# Side-chain changes in a minibinder against an FeS cluster biogenesis protein

The target is an FeS cluster biogenesis domain-containing protein from Bacillaceae, or possibly one domain of it.

Target sequence: MEITWTERAIEKVNEQLEGREGYFLLKYETEGCGCVMSGVWNLFVESEVPDGVKLWETNVYPVYINPNHEVFLDELLIIDYTDGARTFQLKSPNQYLNPMMSCRIGV

Starting binder sequence: MLREFREILNELAEAIELAEALGEEAEEILEILKHMYRTLVRRQVEYIRDARRGDHRNEERYRRMLENYRRWEEEFREMLMRLLEEAERRQ

Predicted complex (target, then binder):
Amino acid sequence: MEITWTERAIEKVNEQLEGREGYFLLKYETEGCGCVMSGVWNLFVESEVPDGVKLWETNVYPVYINPNHEVFLDELLIIDYTDGARTFQLKSPNQYLNPMMSCRIGV
Amino acid sequence: MLREFREILNELAEAIELAEALGEEAEEILEILKHMYRTLVRRQVEYIRDARRGDHRNEERYRRMLENYRRWEEEFREMLMRLLEEAERRQ
């Protein structure tokens, strides 16, 4: 699995960070039902690395992911940002995994 | 489930028409919506094939995808409506 940030995603996340530092997590979030198949991917910046995640190197910021959720990802991943939609995307060559991905800064 | 595919594809088609009418301001949203539409068409074909074979192993995956696509289409439509309102004010 290979993860790449686009230049506009790097620029936008740096803008939102405002010089703060933290750990990037890509989380598969499930709503309310406890059904693991009902989740969506969102991006987080946290002050601490939680238990049970693995680090993936990228072209800029490494990303922590729960390896149990890796089955819901593709082999090639792109973290992008689109100004026209004012949102991030998690995508692969064949699909959007989340065309409207949030980035929550928790630092 | 076939009815849900049809409903969401129709909603995507409407959002695509709105984005096309808005022009350059909605171009990036339009490209995302077109990709979503094509993906959902492929999944609909796969669902039909599974259903004809009595294969129900992926039904929850299809239902989850449809729920996500409905939410995403609704949010993109709201963005497009805001762009329309801004364009009308500039006239």
């Amino acid at each position: 699995m290979e993860i790449t940030w686009t230049e506009r995603a790097i620029e936008k996340v740096n803008e939102q960070l405002e010089g703060r530092e933290g750990y990037f997590l890509l989380k598969y979030e499930t709503e309310g039902c406890g059904c693991v198949m009902s989740g969506v991917w969102n991006l987080f910046v946290e002050s601490e690395v939680p238990d049970g995640v693995k680090l993936w190197e990228t072209n800029v910021y490494p990303v922590y992911i729960n390896p149990n959720h890796e089955v819901f990802l593709d082999e090639l991943l792109i973290i992008d940002y689109t100004d026209g939609a004012r949102t991030f995307q998690l995508k692969s060559p064949n699909q959007y995994l989340n065309p409207m991905m949030s980035c929550r800064i928790g630092v | 489930m076939l009815r849900e595919f049809r409903e969401i594809l129709n909603e995507l088609a409407e959002a695509i028409e709105l984005a096309e009418a808005l022009g350059e301001e909605a171009e990036e949203i339009l490209e995302i919506l077109k990709h979503m539409y094509r993906t959902l068409v492929r999944r609909q074909v796969e669902y039909i094939r599974d259903a004809r074979r009595g294969d129900h192993r992926n039904e929850e995956r299809y239902r989850r995808m449809l729920e996500n696509y409905r939410r995403w289409e609704e949010e993109f439509r709201e963005m497009l409506m805001r762009l329309l309102e801004e364009a009308e004010r500039r006239q």

All structures and outcomes here are computed rather than measured, reflecting how a structure prediction model judges each variant's interface.

1. The first variant changes binder lysine 34 to arginine and methionine 79 to isoleucine. Lys34, on helix 2, has no steady contact with the target, while Met79, on helix 3, rests against target Met100. Computed binding goes up, and both changes are kept. Arg34 stays out of contact, and Ile79 meets target Ala85, which binder Ile29 no longer touches. Binder Glu28 also loses its hydrogen bond to the backbone of target Gly84. The branched isoleucine may suit this loop, but neither change can be credited alone.

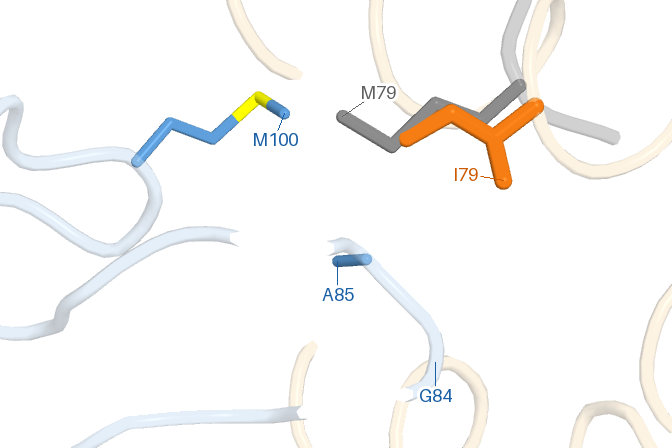
Methionine 79 to isoleucine is shown with the old side chain in gray, the new one in orange, and target Gly84, Ala85 and Met100 in blue. Throughout, dashed lines are the polar contacts of just the one model drawn; the text counts only contacts that most of the models share.

2. Next, binder isoleucine 32 changes to threonine and arginine 64 to lysine. Ile32, on helix 2, lies against target Gln89 and Tyr96, and Arg64, on helix 3, against target Cys33 and Ser38. The result is a predicted gain, and both changes carry forward. Thr32 keeps the tyrosine contact and hydrogen-bonds to target Gln89, while Lys64 only grazes target Ser38. Binder Asn68, Arg71 and Trp72 now gather around target Met37. Threonine's hydroxyl plausibly suits the polar glutamine, though its share of the gain is not isolated.

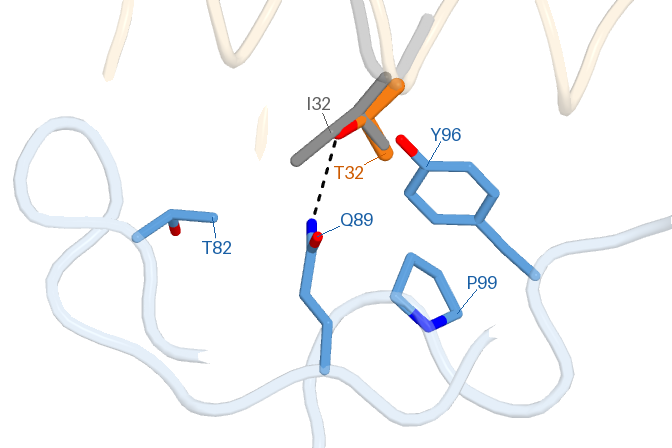
Isoleucine 32 to threonine is shown with target Thr82, Gln89, Tyr96 and Pro99.

3. Binder asparagine 68 changes to methionine. From helix 3, Asn68 touches target Met37 and hydrogen-bonds to the backbone of target Ser38. Computed binding goes down sharply, so asparagine stays. The variant has no reliable predicted placement from which to read contacts. Methionine's side chain cannot make the same hydrogen bond and may be too long for the space.

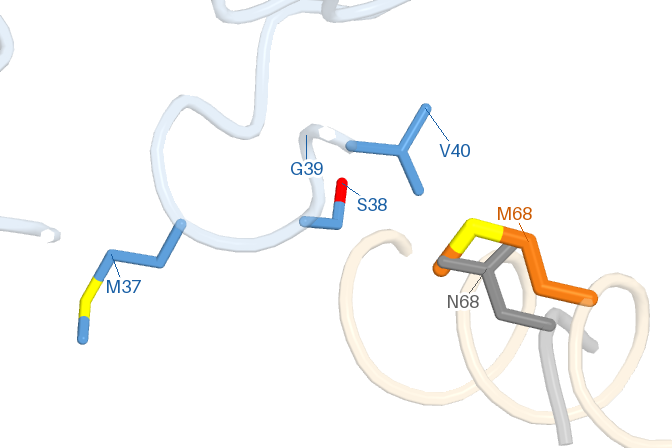
Asparagine 68 to methionine is shown with target Met37, Ser38, Gly39 and Val40.

4. On helix 2, binder histidine 35, which contacts target Tyr96, changes to methionine. This variant outperforms the best design so far in silico and replaces it. Met35 stretches across target Asn94, Gln95 and Tyr96, and new hydrogen bonds join binder Glu28 to target Thr82 and binder Arg43 to target Gln95. A flexible, nonpolar chain probably follows this surface more closely than a rigid ring.

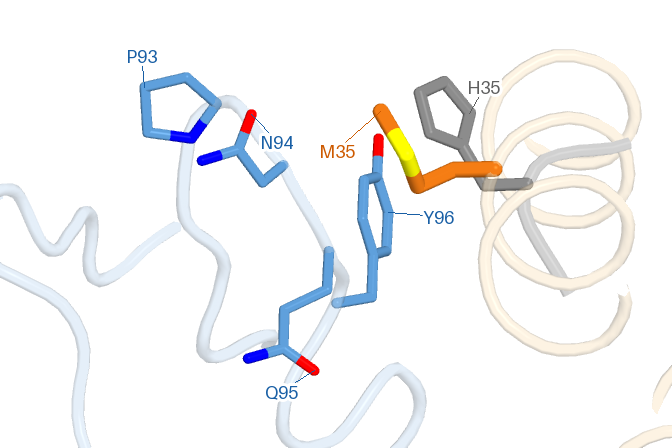
Histidine 35 to methionine is shown with target Pro93, Asn94, Gln95 and Tyr96.

5. Binder methionine 35 changes to tyrosine and tryptophan 72 to phenylalanine. Met35 covers target Asn94 through Tyr96, while Trp72, on helix 3, nestles among target Met37, Val40, Asn98, Pro99 and Met100. The pair is predicted to be very harmful and is dropped. No dependable bound arrangement emerges. Phenylalanine may underfill the largely nonpolar tryptophan site, tyrosine may be too bulky at position 35, or both.

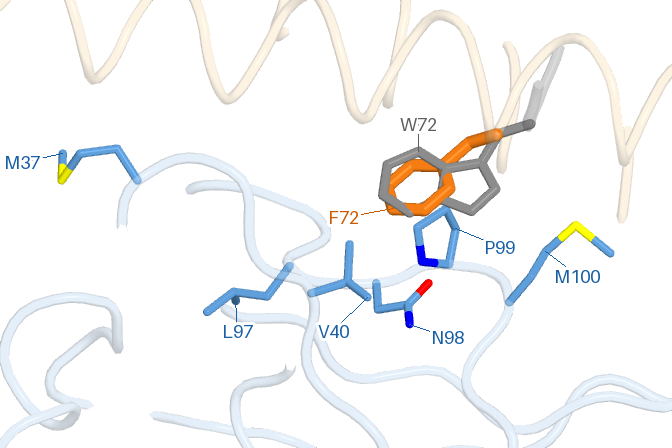
Tryptophan 72 to phenylalanine is shown with target Met37, Val40 and Leu97 through Met100.

6. On helix 1, binder isoleucine 8, which has no steady target contact, changes to leucine. Computed binding is essentially unchanged, and isoleucine is retained. Leu8 also stays off the target, as expected for a conservative exchange away from the interface.

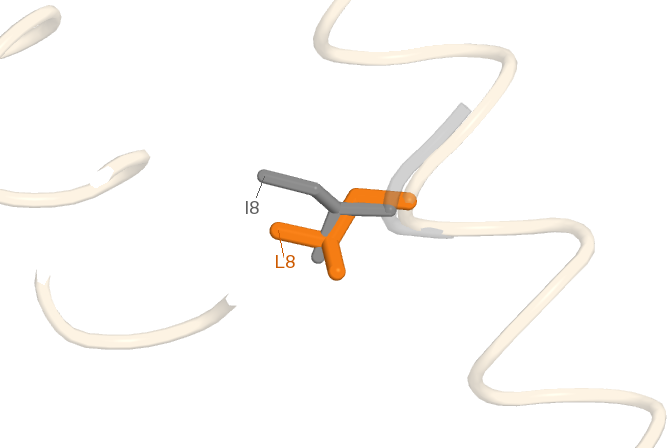
Isoleucine 8 to leucine is shown, with no target residue near enough to draw.

7. Binder glutamate 28 changes to aspartate. From helix 2, Glu28 forms a salt bridge with target Arg8 and a hydrogen bond with target Thr82. The change is predicted to be harmless but is not adopted. Asp28 keeps the salt bridge, leans on target Thr82 and hydrogen-bonds to the backbone of target Asp83, while binder Thr39 gains a hydrogen bond to the backbone of target Asn94. Either length seems acceptable when the negative charge is preserved.

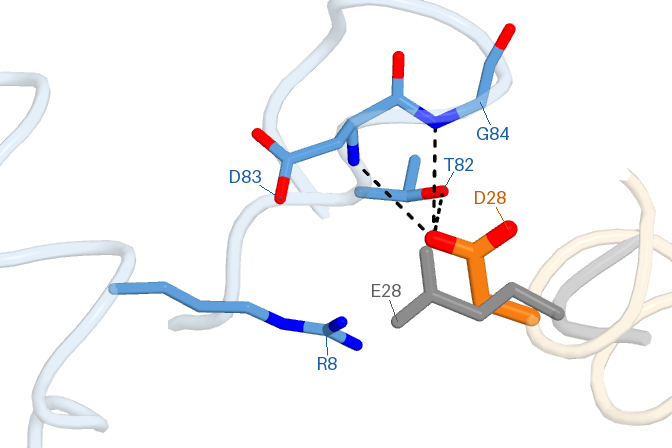
Glutamate 28 to aspartate is shown with target Arg8, Thr82, Asp83 and Gly84.

8. This variant changes binder glutamate 31 to lysine and glutamate 75 to tyrosine. Glu31, on helix 2, brushes target Tyr96, and Glu75, on helix 3, lies against target Met100. A large predicted loss follows, and neither change is kept. Lys31 remains marginal, while Tyr75 keeps the methionine contact and hydrogen-bonds to the backbone of target Ala85, a residue that binder Phe76 now also touches. However, binder Met36 and Asn68 lose their packing against target Pro99 and Met37, respectively, and binder Lys64 loses a hydrogen bond to target Ser38. The larger ring or the altered charge may shift the binder, so that local gains cost contacts elsewhere.

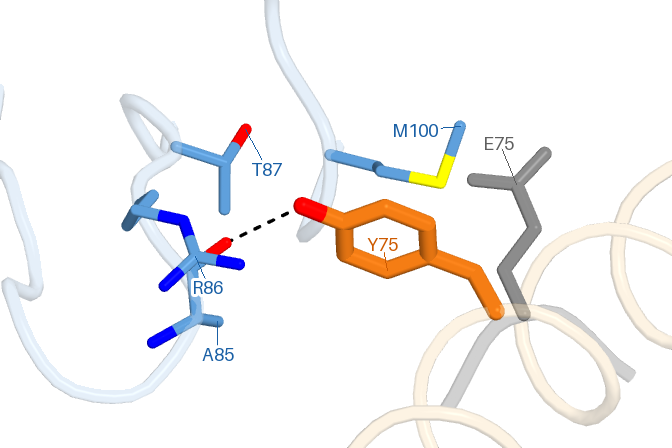
Glutamate 75 to tyrosine is shown with target Ala85, Arg86, Thr87 and Met100.

9. Binder isoleucine 8 changes to leucine and lysine 64 to arginine. Ile8 lies off the interface, while Lys64 touches and hydrogen-bonds to target Ser38. Computed binding holds about level, so the best design so far stands. Leu8 makes no steady contact, and Arg64 touches the serine without the hydrogen bond, which suggests that this bond is dispensable.

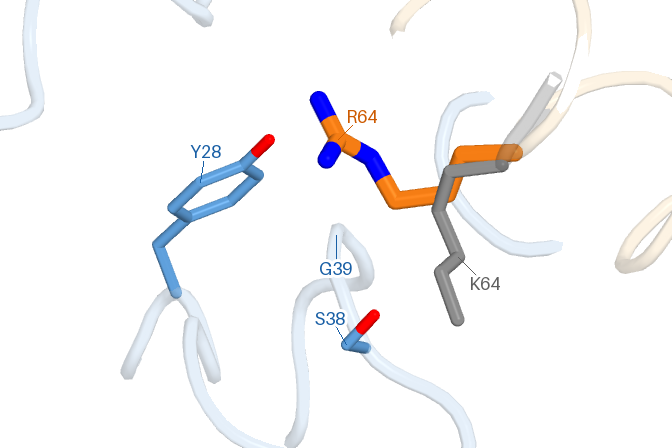
Lysine 64 to arginine is shown with target Tyr28, Ser38 and Gly39.

10. Binder glutamate 28 and phenylalanine 76 both change to lysine. Glu28 pairs with target Arg8 and Thr82, and Phe76, on helix 3, covers target Pro99 and Met100. The combination is computed to be strongly unfavorable and is discarded. The binder cannot be placed with confidence. Lys28 would face a like charge in target Arg8, and Lys76 would bring charge onto a nonpolar patch, so either could explain the loss.

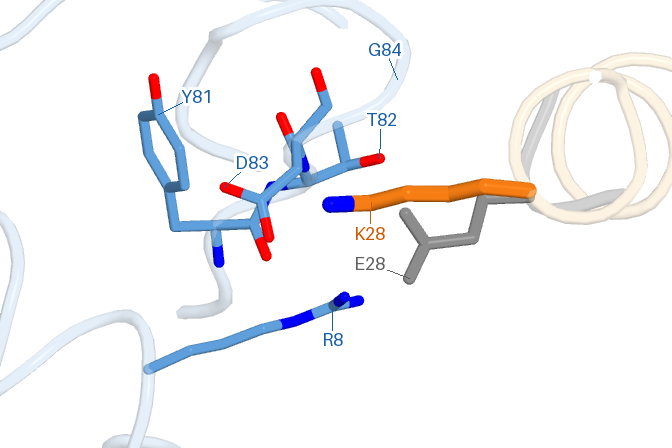
Glutamate 28 to lysine is shown with target Arg8 and Tyr81 through Gly84, with the variant overlaid on the earlier design's pose.

11. On helix 3, binder arginine 61 changes to tryptophan and isoleucine 79 to methionine. Arg61 just reaches target Phe72, and Ile79 contacts target Ala85. The variant performs about equally in silico and is not carried forward. Trp61 only skims target Tyr28, while Met79 touches target Ala85 and Met100. Position 79 appears to accept either nonpolar side chain.

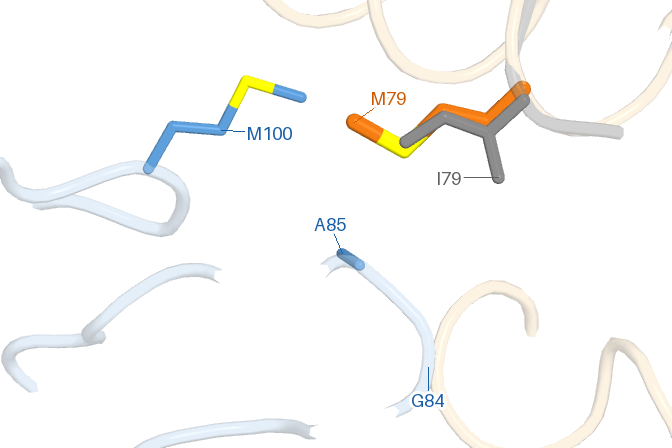
Isoleucine 79 to methionine is shown with target Gly84, Ala85 and Met100.

12. Binder glutamate 4 and phenylalanine 76 both change to leucine. Glu4, on helix 1, has no steady target contact, whereas Phe76 spans target Pro99 and Met100. The variant underperforms in silico and is set aside. Leu4 remains off the interface, and Leu76 keeps the methionine contact but loses the proline. Reduced coverage is the likelier cause, although an effect from position 4 cannot be excluded.

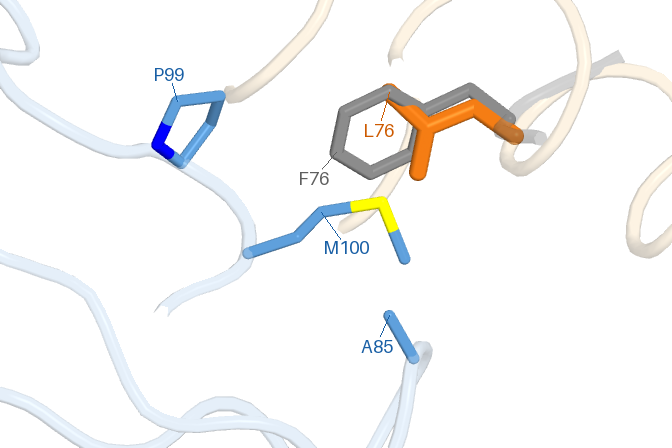
Phenylalanine 76 to leucine is shown with target Ala85, Pro99 and Met100.

13. Here binder arginine 61 changes to lysine and lysine 64 to arginine. Arg61 grazes target Phe72, and Lys64 hydrogen-bonds to target Ser38. The exchange is computed to be neutral and is not kept. Lys61 has no steady contact, while Arg64 preserves the hydrogen bond and lies against target Ser38 and Gly39. Both sites keep a long, positive side chain, which probably explains the tolerance.

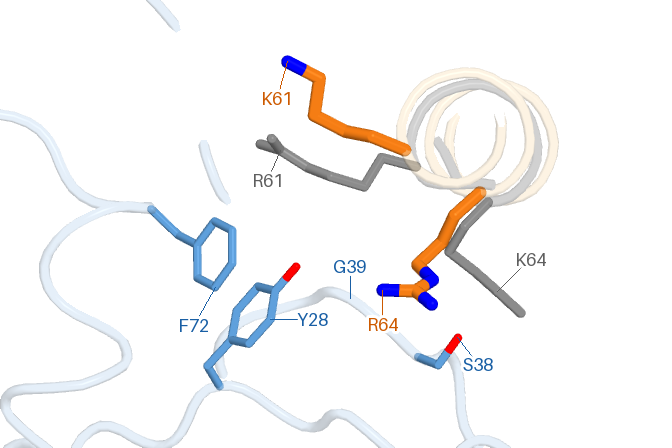
Lysine 64 to arginine and arginine 61 to lysine are shown with target Tyr28, Ser38, Gly39 and Phe72.

14. Binder lysine 64, a hydrogen-bonding partner of target Ser38, changes to glutamine. There is no clear predicted gain or loss, and lysine stays. Gln64 rests against the same serine and hydrogen-bonds to its backbone, suggesting that a positive charge is unnecessary here.

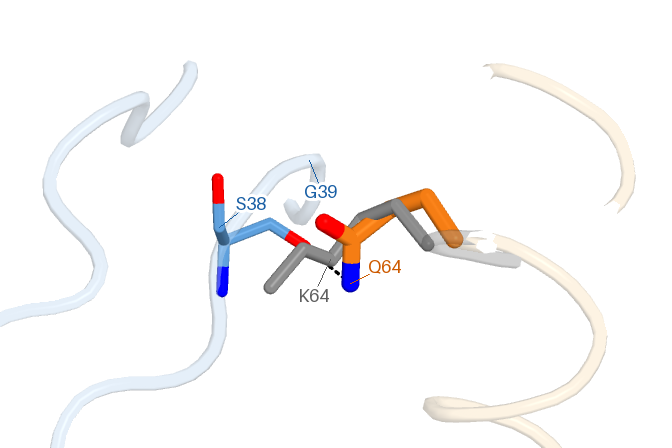
Lysine 64 to glutamine is shown with target Ser38 and Gly39.

15. Binder glutamate 31 changes to leucine and phenylalanine 76 to threonine. Glu31 lightly touches target Tyr96, and Phe76 sits over target Pro99 and Met100. Computed binding goes down steeply, and both changes are dropped. The modelled complex is too uncertain to supply contacts. Small, polar threonine probably leaves the nonpolar patch uncovered, in keeping with variant 12, though Leu31 may contribute.

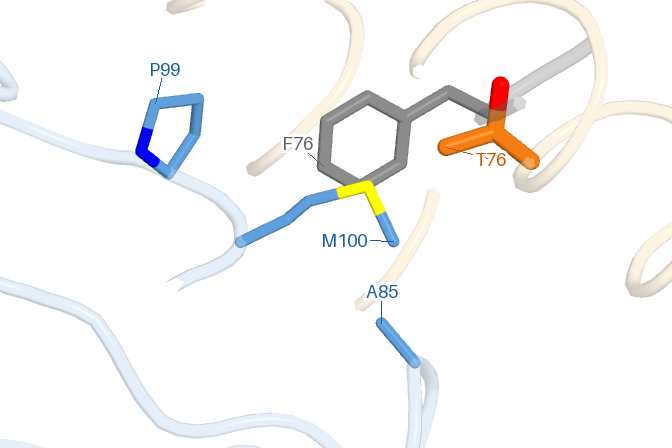
Phenylalanine 76 to threonine is shown with target Ala85, Pro99 and Met100.

16. Binder arginine 61, in glancing contact with target Phe72, changes to threonine. This is predicted to be harmless, and the best design so far remains in place. Thr61 makes no steady target contact, so the arginine's slight touch apparently adds little.

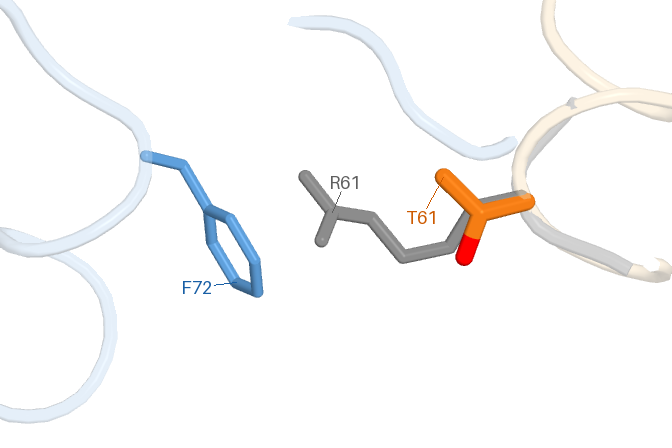
Arginine 61 to threonine is shown with target Phe72.

17. Binder tryptophan 72 changes to leucine. Its rings contact target Met37, Val40, Asn98, Pro99 and Met100. The predicted loss is large, and tryptophan is retained. No trustworthy placement is found for the variant. Leucine is probably too small to bridge these two target segments, which also fits the result with phenylalanine in variant 5.

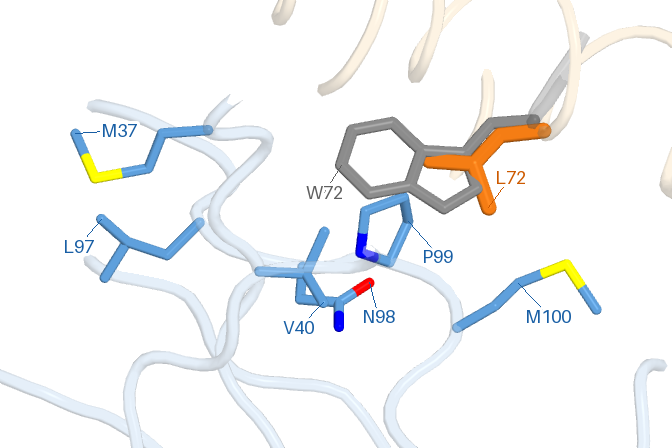
Tryptophan 72 to leucine is shown with target Met37, Val40 and Leu97 through Met100.

The best design overall is variant 4, which has a confidently predicted interface and far outperforms the starting binder in silico. It carries lysine 34 to arginine, methionine 79 to isoleucine, isoleucine 32 to threonine, arginine 64 to lysine and histidine 35 to methionine.

Final binder sequence: MLREFREILNELAEAIELAEALGEEAEEILETLRMMYRTLVRRQVEYIRDARRGDHRNEERYRKMLENYRRWEEEFREILMRLLEEAERRQ

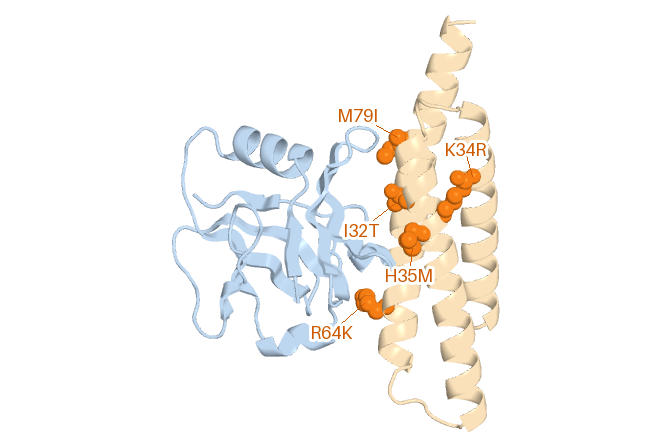
The final complex is shown with the target in pale blue, the binder in pale orange and the side chains that differ from the start as orange spheres.

The predictions favor a binder that meets this target with helices 2 and 3. On helix 3, they favor large aromatic side chains: Trp72 between target Met37, Val40 and Asn98 through Met100, and Phe76 over target Pro99 and Met100. Beside these, they favor a short, polar Asn68 that hydrogen-bonds to the backbone of target Ser38. On helix 2, they favor a flexible Met35 along target Asn94 through Tyr96, an acidic residue at position 28 opposite target Arg8, and probably Thr32 beside target Gln89.

Binder position 64 appears to accept lysine, arginine or glutamine, position 79 isoleucine or methionine, and position 61 a wide range of side chains. The predictions argue against shrinking binder Trp72 or replacing Asn68 with methionine. On the less direct evidence of paired changes, they also discourage a smaller or charged residue at binder position 76, a positive charge at 28, and lysine at 31 together with tyrosine at 75.